Side-chain choices in a minibinder for a clostridial regulator

The target is a putative helix-turn-helix transcriptional regulator from Clostridia, and the binder is a helical protein of 94 residues.

Target sequence: MERIHNLKAEFFKALAHPTRVRIIELLRHGERCVCELMEELELEQPNISQHLAVLRKQDIVEATKDGLRVIYRIKDPRIVTLLDLAGEIIAREIAETMALMQGFNKGKTK

Starting binder sequence: SGERRRAIVAVMRTVKDRLSALAAELVEQAGDDPQEQRMVARLQRLVRDGRDAFADLEDAPDEDFSDAADPLIANLEKVLAEIVAILRFRRANQ

The site is mostly helical. It runs along the target from T81 to K106, taking in nonpolar I90, I94, M98 and M101, and includes a polar patch around R22, E25, R28 and H29. The binder meets it with helices 1 and 3.

All structures and effects on binding here come from computer prediction, not measurement. Each mutant carries one binder substitution and is compared with the parent sequence, meaning the best design so far.

1. Problem: Binder A69, in helix 3, grazes target N105. Is A69→L predicted to be beneficial, detrimental or neutral? Solution: Neutral, so the parent stays. Leucine packs against N105 and binder I73 gains contact with target M101, apparently to little effect.

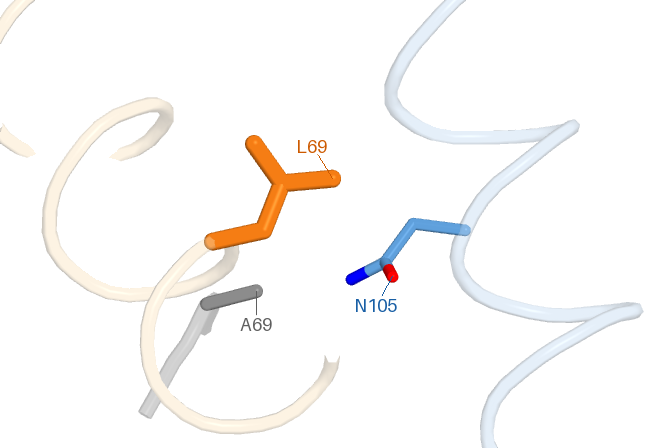
A69→L beside target N105, with the old side chain gray, the new one orange and the target's residues blue. Each close-up shows one of several predicted models, with close polar atoms joined by dashes; the description keeps to bonds found in a majority of the models.

2. Problem: Binder R18, in helix 1, forms a salt bridge with target E93 and rests against I94. How does R18→V stack up against the parent sequence on predicted binding? Solution: Behind it, so arginine stays. The mutant cannot be placed reliably on the target, leaving its contacts unknown. A short, uncharged valine presumably sacrifices both the salt bridge and arginine's reach.

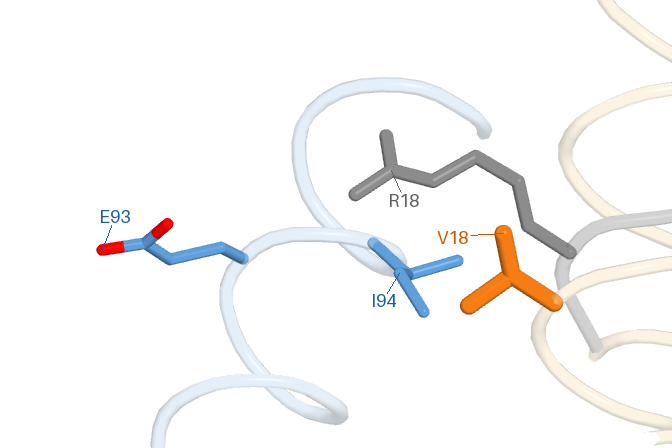
R18→V with target E93 and I94.

3. Problem: Binder A69 still only brushes target N105. Could A69→F boost predicted binding? Solution: Yes, it likely does, and this mutant becomes the parent. The ring lies against target M101, Q102 and N105. Binder I8 gains contact with target M101 and binder I73 with target M98, while binder E77 loses its hydrogen bond to target Q102. A broad aromatic ring seems to fill this space better than alanine or leucine.

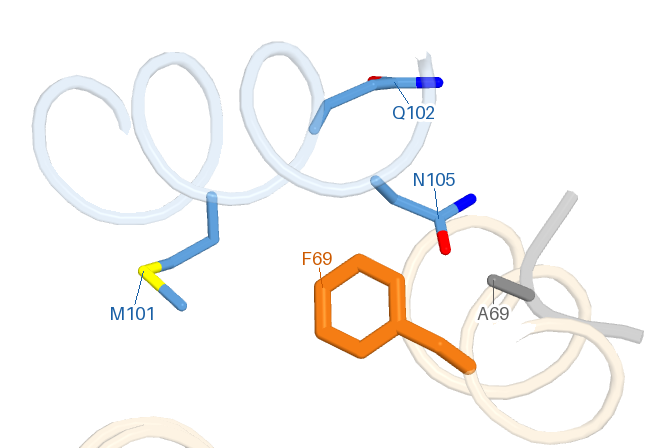
A69→F with target M101, Q102 and N105.

4. Problem: Binder R88, in helix 3, now forms a salt bridge with target E88. Is R88→K expected to hold the target more tightly? Solution: Seemingly not; its modelled grip stays similar, and arginine remains. Lysine keeps the charge but scarcely reaches E88, suggesting that this bridge contributes little.

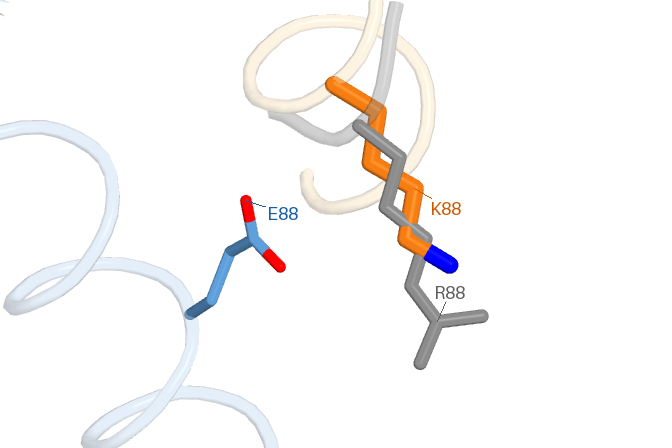
R88→K with target E88.

5. Problem: Binder Q29, in helix 1, leans on target E25 and makes a backbone hydrogen bond to target H29. Is predicted binding with Q29→R tighter, looser or the same? Solution: About the same, so glutamine stays. Arginine keeps both contacts and adds target L26. Binder E25 now sits near target E25, and their repulsion may offset any gain.

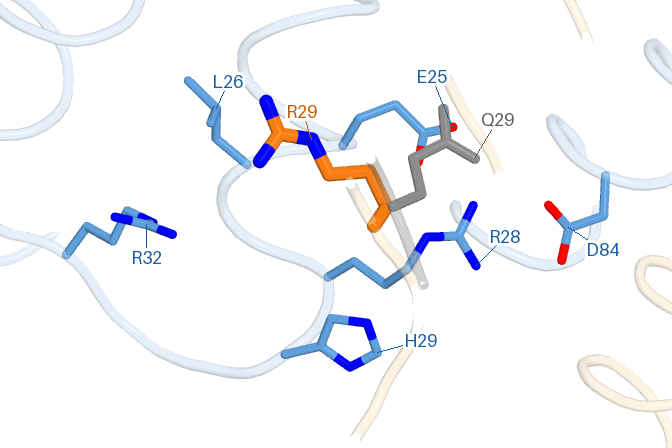
Q29→R with target E25, L26, R28 and H29.

6. Problem: Binder E28, in helix 1, pairs with target R22 in the starting model but has no steady partner in this parent. What would you anticipate from E28→D? Solution: Essentially no change in computed binding, and the parent stands. The shorter acid also lacks a lasting contact, so probably little is at stake.

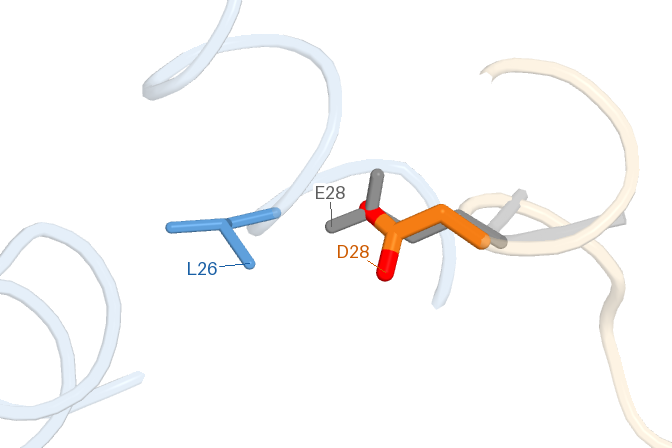
E28→D with target L26.

7. Problem: Binder E25, in helix 1, makes no consistent target contact. Which label fits E25→S: beneficial, detrimental or neutral? Solution: Beneficial, by prediction, and serine is carried forward. It hydrogen-bonds to target E25, while binder E28 settles against target L26. A small hydroxyl probably suits this acidic neighbor better than another negative charge does.

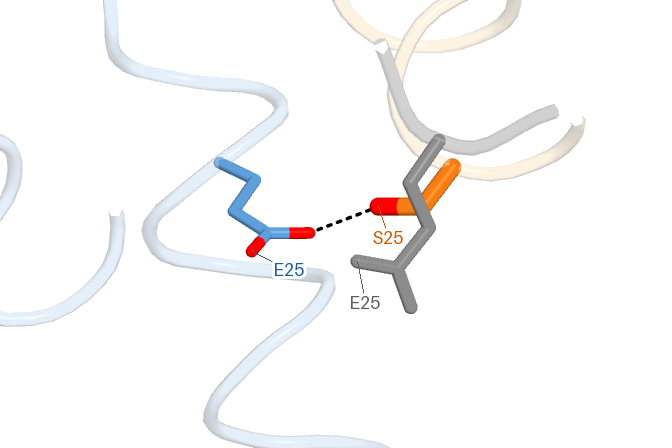
Binder E25→S with target E25.

8. Problem: Binder S66, in helix 3, just reaches target N105. How does S66→L compare with the parent on predicted binding? Solution: Roughly level, so it is not kept. Leucine contacts target T109, near the chain's end, which may be too mobile to reward packing.

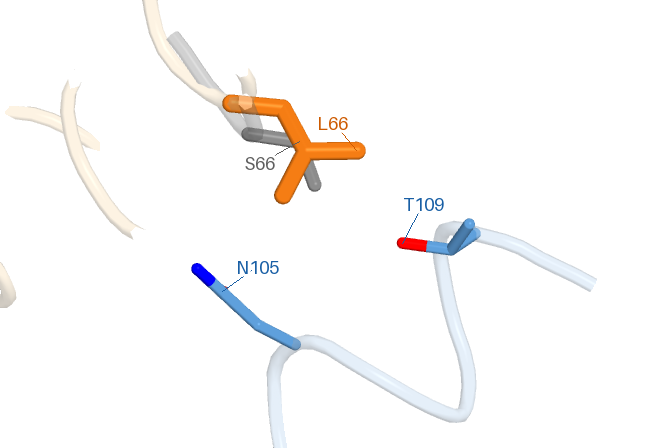
S66→L with target N105 and T109.

9. Problem: Binder V15, in helix 1, sits against target T97 and M98. Could V15→L strengthen predicted binding? Solution: No, it likely stays level, and valine remains. Leucine touches the same pair. Binder E77 regains its hydrogen bond to target Q102 while binder R90 loses its salt bridge to target D84, possibly an even trade.

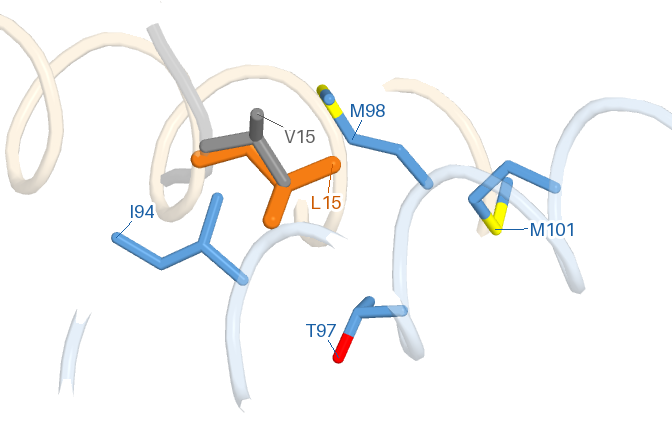
V15→L with target I94, T97, M98 and M101.

10. Problem: Binder I73, in helix 3, contacts target M98 and Q102. Does I73→L hold on more tightly in the model? Solution: Seemingly not; the predicted grip is similar, and isoleucine stays. Leucine keeps both contacts, and binder L22 picks up target A91. Either nonpolar isomer appears to fit.

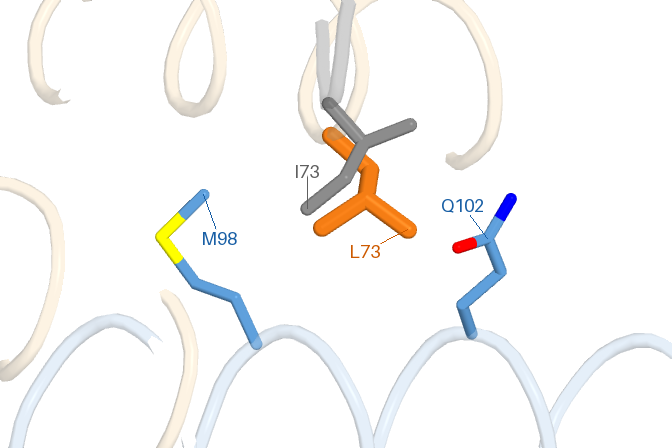
I73→L with target M98 and Q102.

11. Problem: Binder Q29 now packs against and hydrogen-bonds to target E25 and R28, besides its backbone bond to target H29. What is the verdict on Q29→T: tighter, looser or the same predicted binding? Solution: Much the same, so the parent stands. Threonine keeps the E25 packing and the backbone bond, but loses the other hydrogen bonds and the R28 packing. Binder S25 loses its bond to target E25, and binder E28 and I73 lose contact with target L26 and Q102, respectively. The contacts do not explain why these losses cost so little.

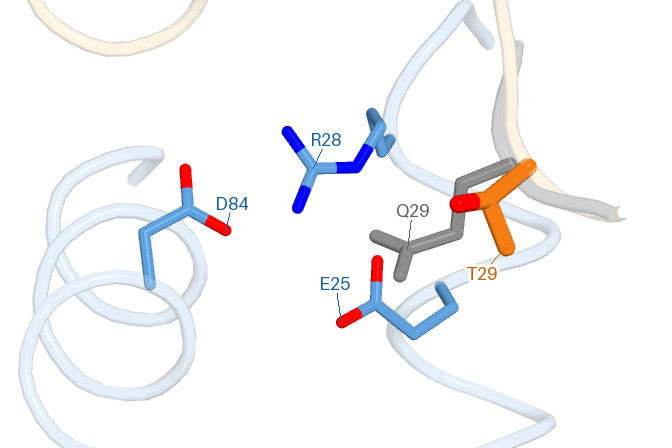
Q29→T with target E25, R28 and D84.

12. Problem: Binder S66 lightly touches target N105. What would you expect if you tried S66→D? Solution: Essentially no change in predicted binding, and serine stays. Aspartate finds no stable partner, and binder Q29 stops packing against target R28. With serine, leucine and aspartate faring alike, this position looks peripheral.

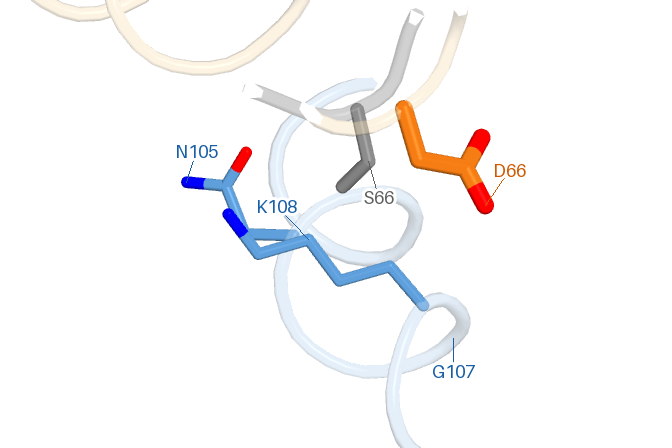
S66→D with target N105, G107 and K108.

13. Problem: Binder E36, in helix 2, has no persistent target contact. Is E36→L beneficial, detrimental or neutral? Solution: Neutral in the prediction, and it is not adopted. Leucine also fails to engage the target, so the position probably lies outside the working interface.

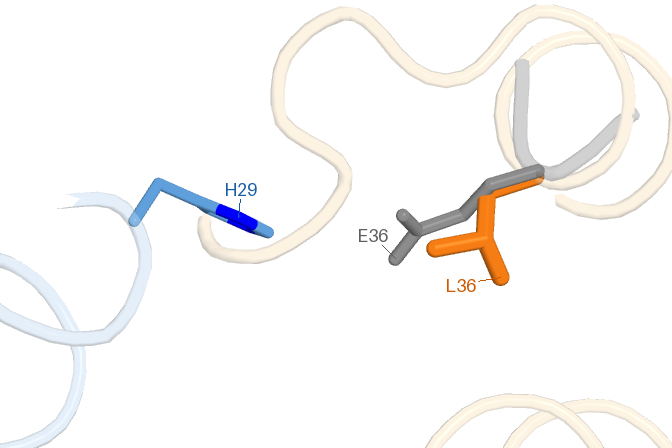
E36→L with target H29.

14. Problem: Binder I8, in helix 1, nestles against target M101, F104 and N105. Where does I8→V stand against the parent on computed binding? Solution: Roughly level, so isoleucine remains. Valine gives up N105 but keeps M101 and F104, and binder E77 hydrogen-bonds to target Q102. The two nonpolar contacts may be enough.

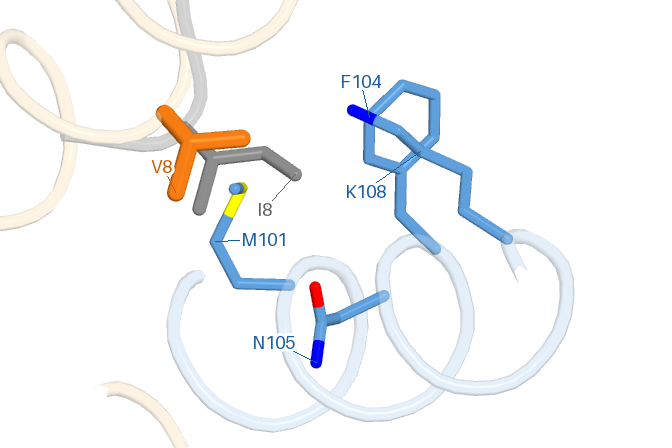
I8→V with target M101, F104, N105 and K108.

15. Problem: Binder L76, in helix 3, now only skims target M98. Could L76→W boost predicted affinity? Solution: No, it likely stays level, and leucine is retained. Tryptophan also just skims M98, so its bulk seems to add little useful surface. Binder V15 trades target T97 for I94, binder L19 gains target M98, and binder Q29 loses its packing against target R28.

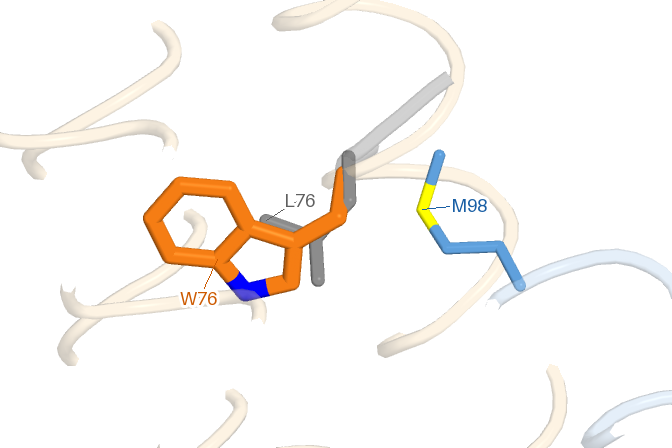
L76→W with target M98.

16. Problem: Binder E77, in helix 3, makes glancing contact with target M98 and Q102. Is E77→Q predicted to grip more tightly? Solution: Seemingly not; its hold stays similar, and the parent is unchanged. Glutamine packs against M98 and hydrogen-bonds to Q102, but that bond may merely replace one with water.

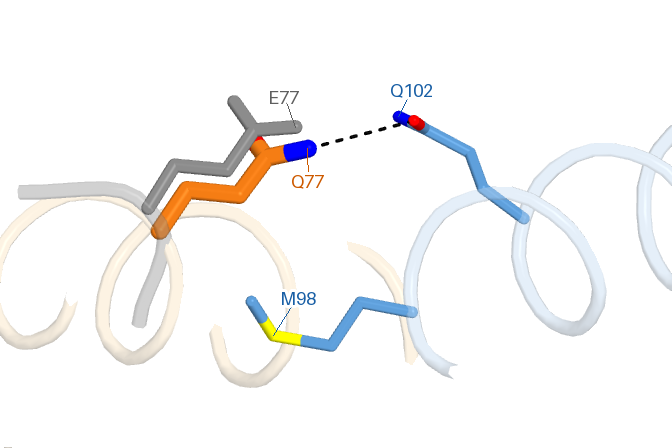
E77→Q with target M98 and Q102.

17. Problem: E77→K reverses the charge of that same binder residue at the fringe of target M98 and Q102. Is modelled binding tighter, looser or the same? Solution: About the same, so glutamate stays. Lysine hydrogen-bonds to Q102, while binder I73 loses contact with it. Acid, amide and base fare alike, suggesting little charge preference here.

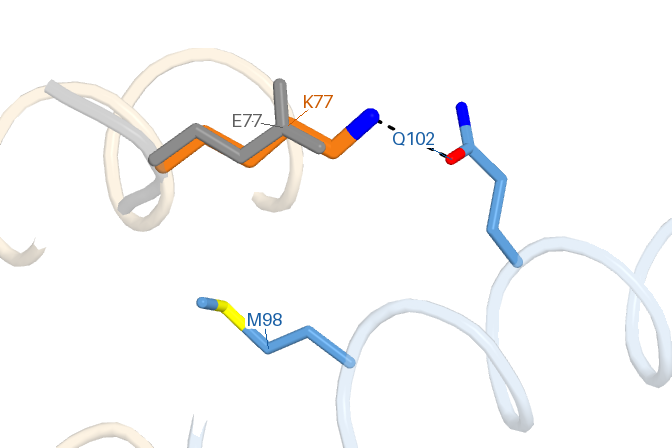
E77→K with target M98 and Q102.

18. Problem: Binder L80, in helix 3, lies against target A91, A95 and M98. What outcome would you anticipate from L80→N? Solution: An improvement in predicted binding, making this the parent sequence. Asparagine still packs against A91 and M98 and adds a hydrogen bond to the A91 backbone. That bond plausibly outweighs the loss of A95 packing and of the contact between binder E28 and target L26.

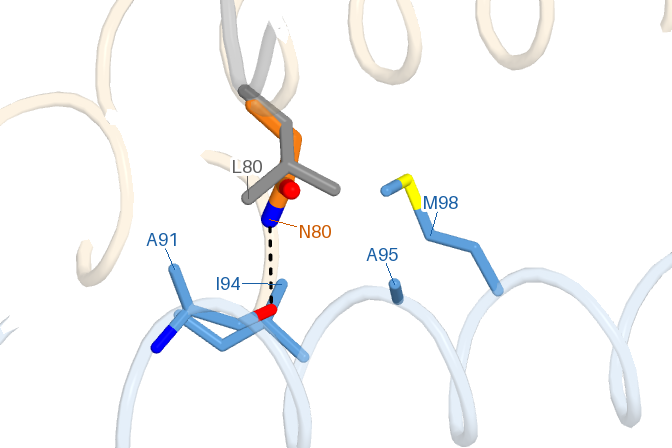
L80→N with target A91, I94, A95 and M98.

19. Problem: Binder F69 covers target M101, Q102 and N105. Would you label F69→Q beneficial, detrimental or neutral? Solution: Detrimental to predicted binding, so phenylalanine stays. Glutamine only brushes N105. Binder I8 loses target M101 and F104, and binder R4 loses its hydrogen bond to the F104 backbone, although binder E77 bonds to target Q102 again. The ring seems to support neighboring contacts as well as its own.

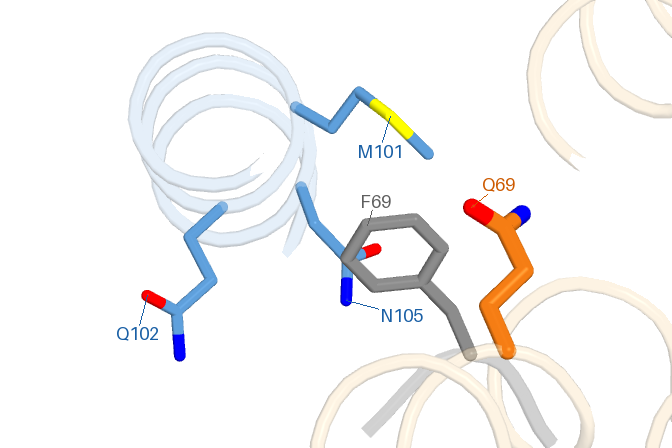
F69→Q with target M101, Q102 and N105.

The best design of the series combines A69→F, E25→S and L80→N. It is predicted to bind far better than the starting sequence, and its interface is modelled with confidence.

Final binder sequence: SGERRRAIVAVMRTVKDRLSALAASLVEQAGDDPQEQRMVARLQRLVRDGRDAFADLEDAPDEDFSDAFDPLIANLEKVNAEIVAILRFRRANQ

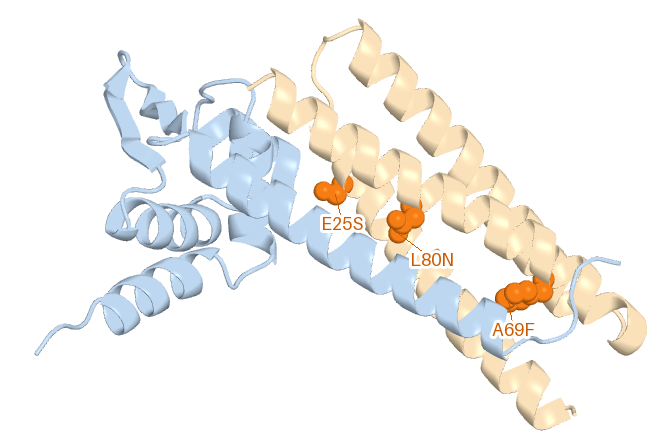
The final complex, with the target pale blue, the binder pale orange and the side chains that differ from the start as orange spheres.

The predictions favor a nonpolar binder face along the target's surface from I90 to F104, supplied by I8, V11, M12, V15, L19 and L22 in helix 1 and F69 and I73 in helix 3. Similar aliphatic residues serve at binder positions 8, 15 and 73, while position 69 does best with an aromatic ring among the residues tried.

They also favor a few well-placed polar groups on the binder: arginine at 18 to pair with target E93, serine at 25 to bond with target E25, and asparagine at 80 to reach the backbone of target A91. Binder L87, R90, R91 and Q94 add further contacts in the model, though their importance is untested.

The substitutions tried at binder positions 28, 29, 36, 66, 76, 77 and 88 leave predicted binding about level, even when they add contacts. The choices to avoid, on these predictions, are valine in place of the arginine at 18, an acid at 25 near the target's glutamate, and a smaller or polar side chain in place of the ring at 69.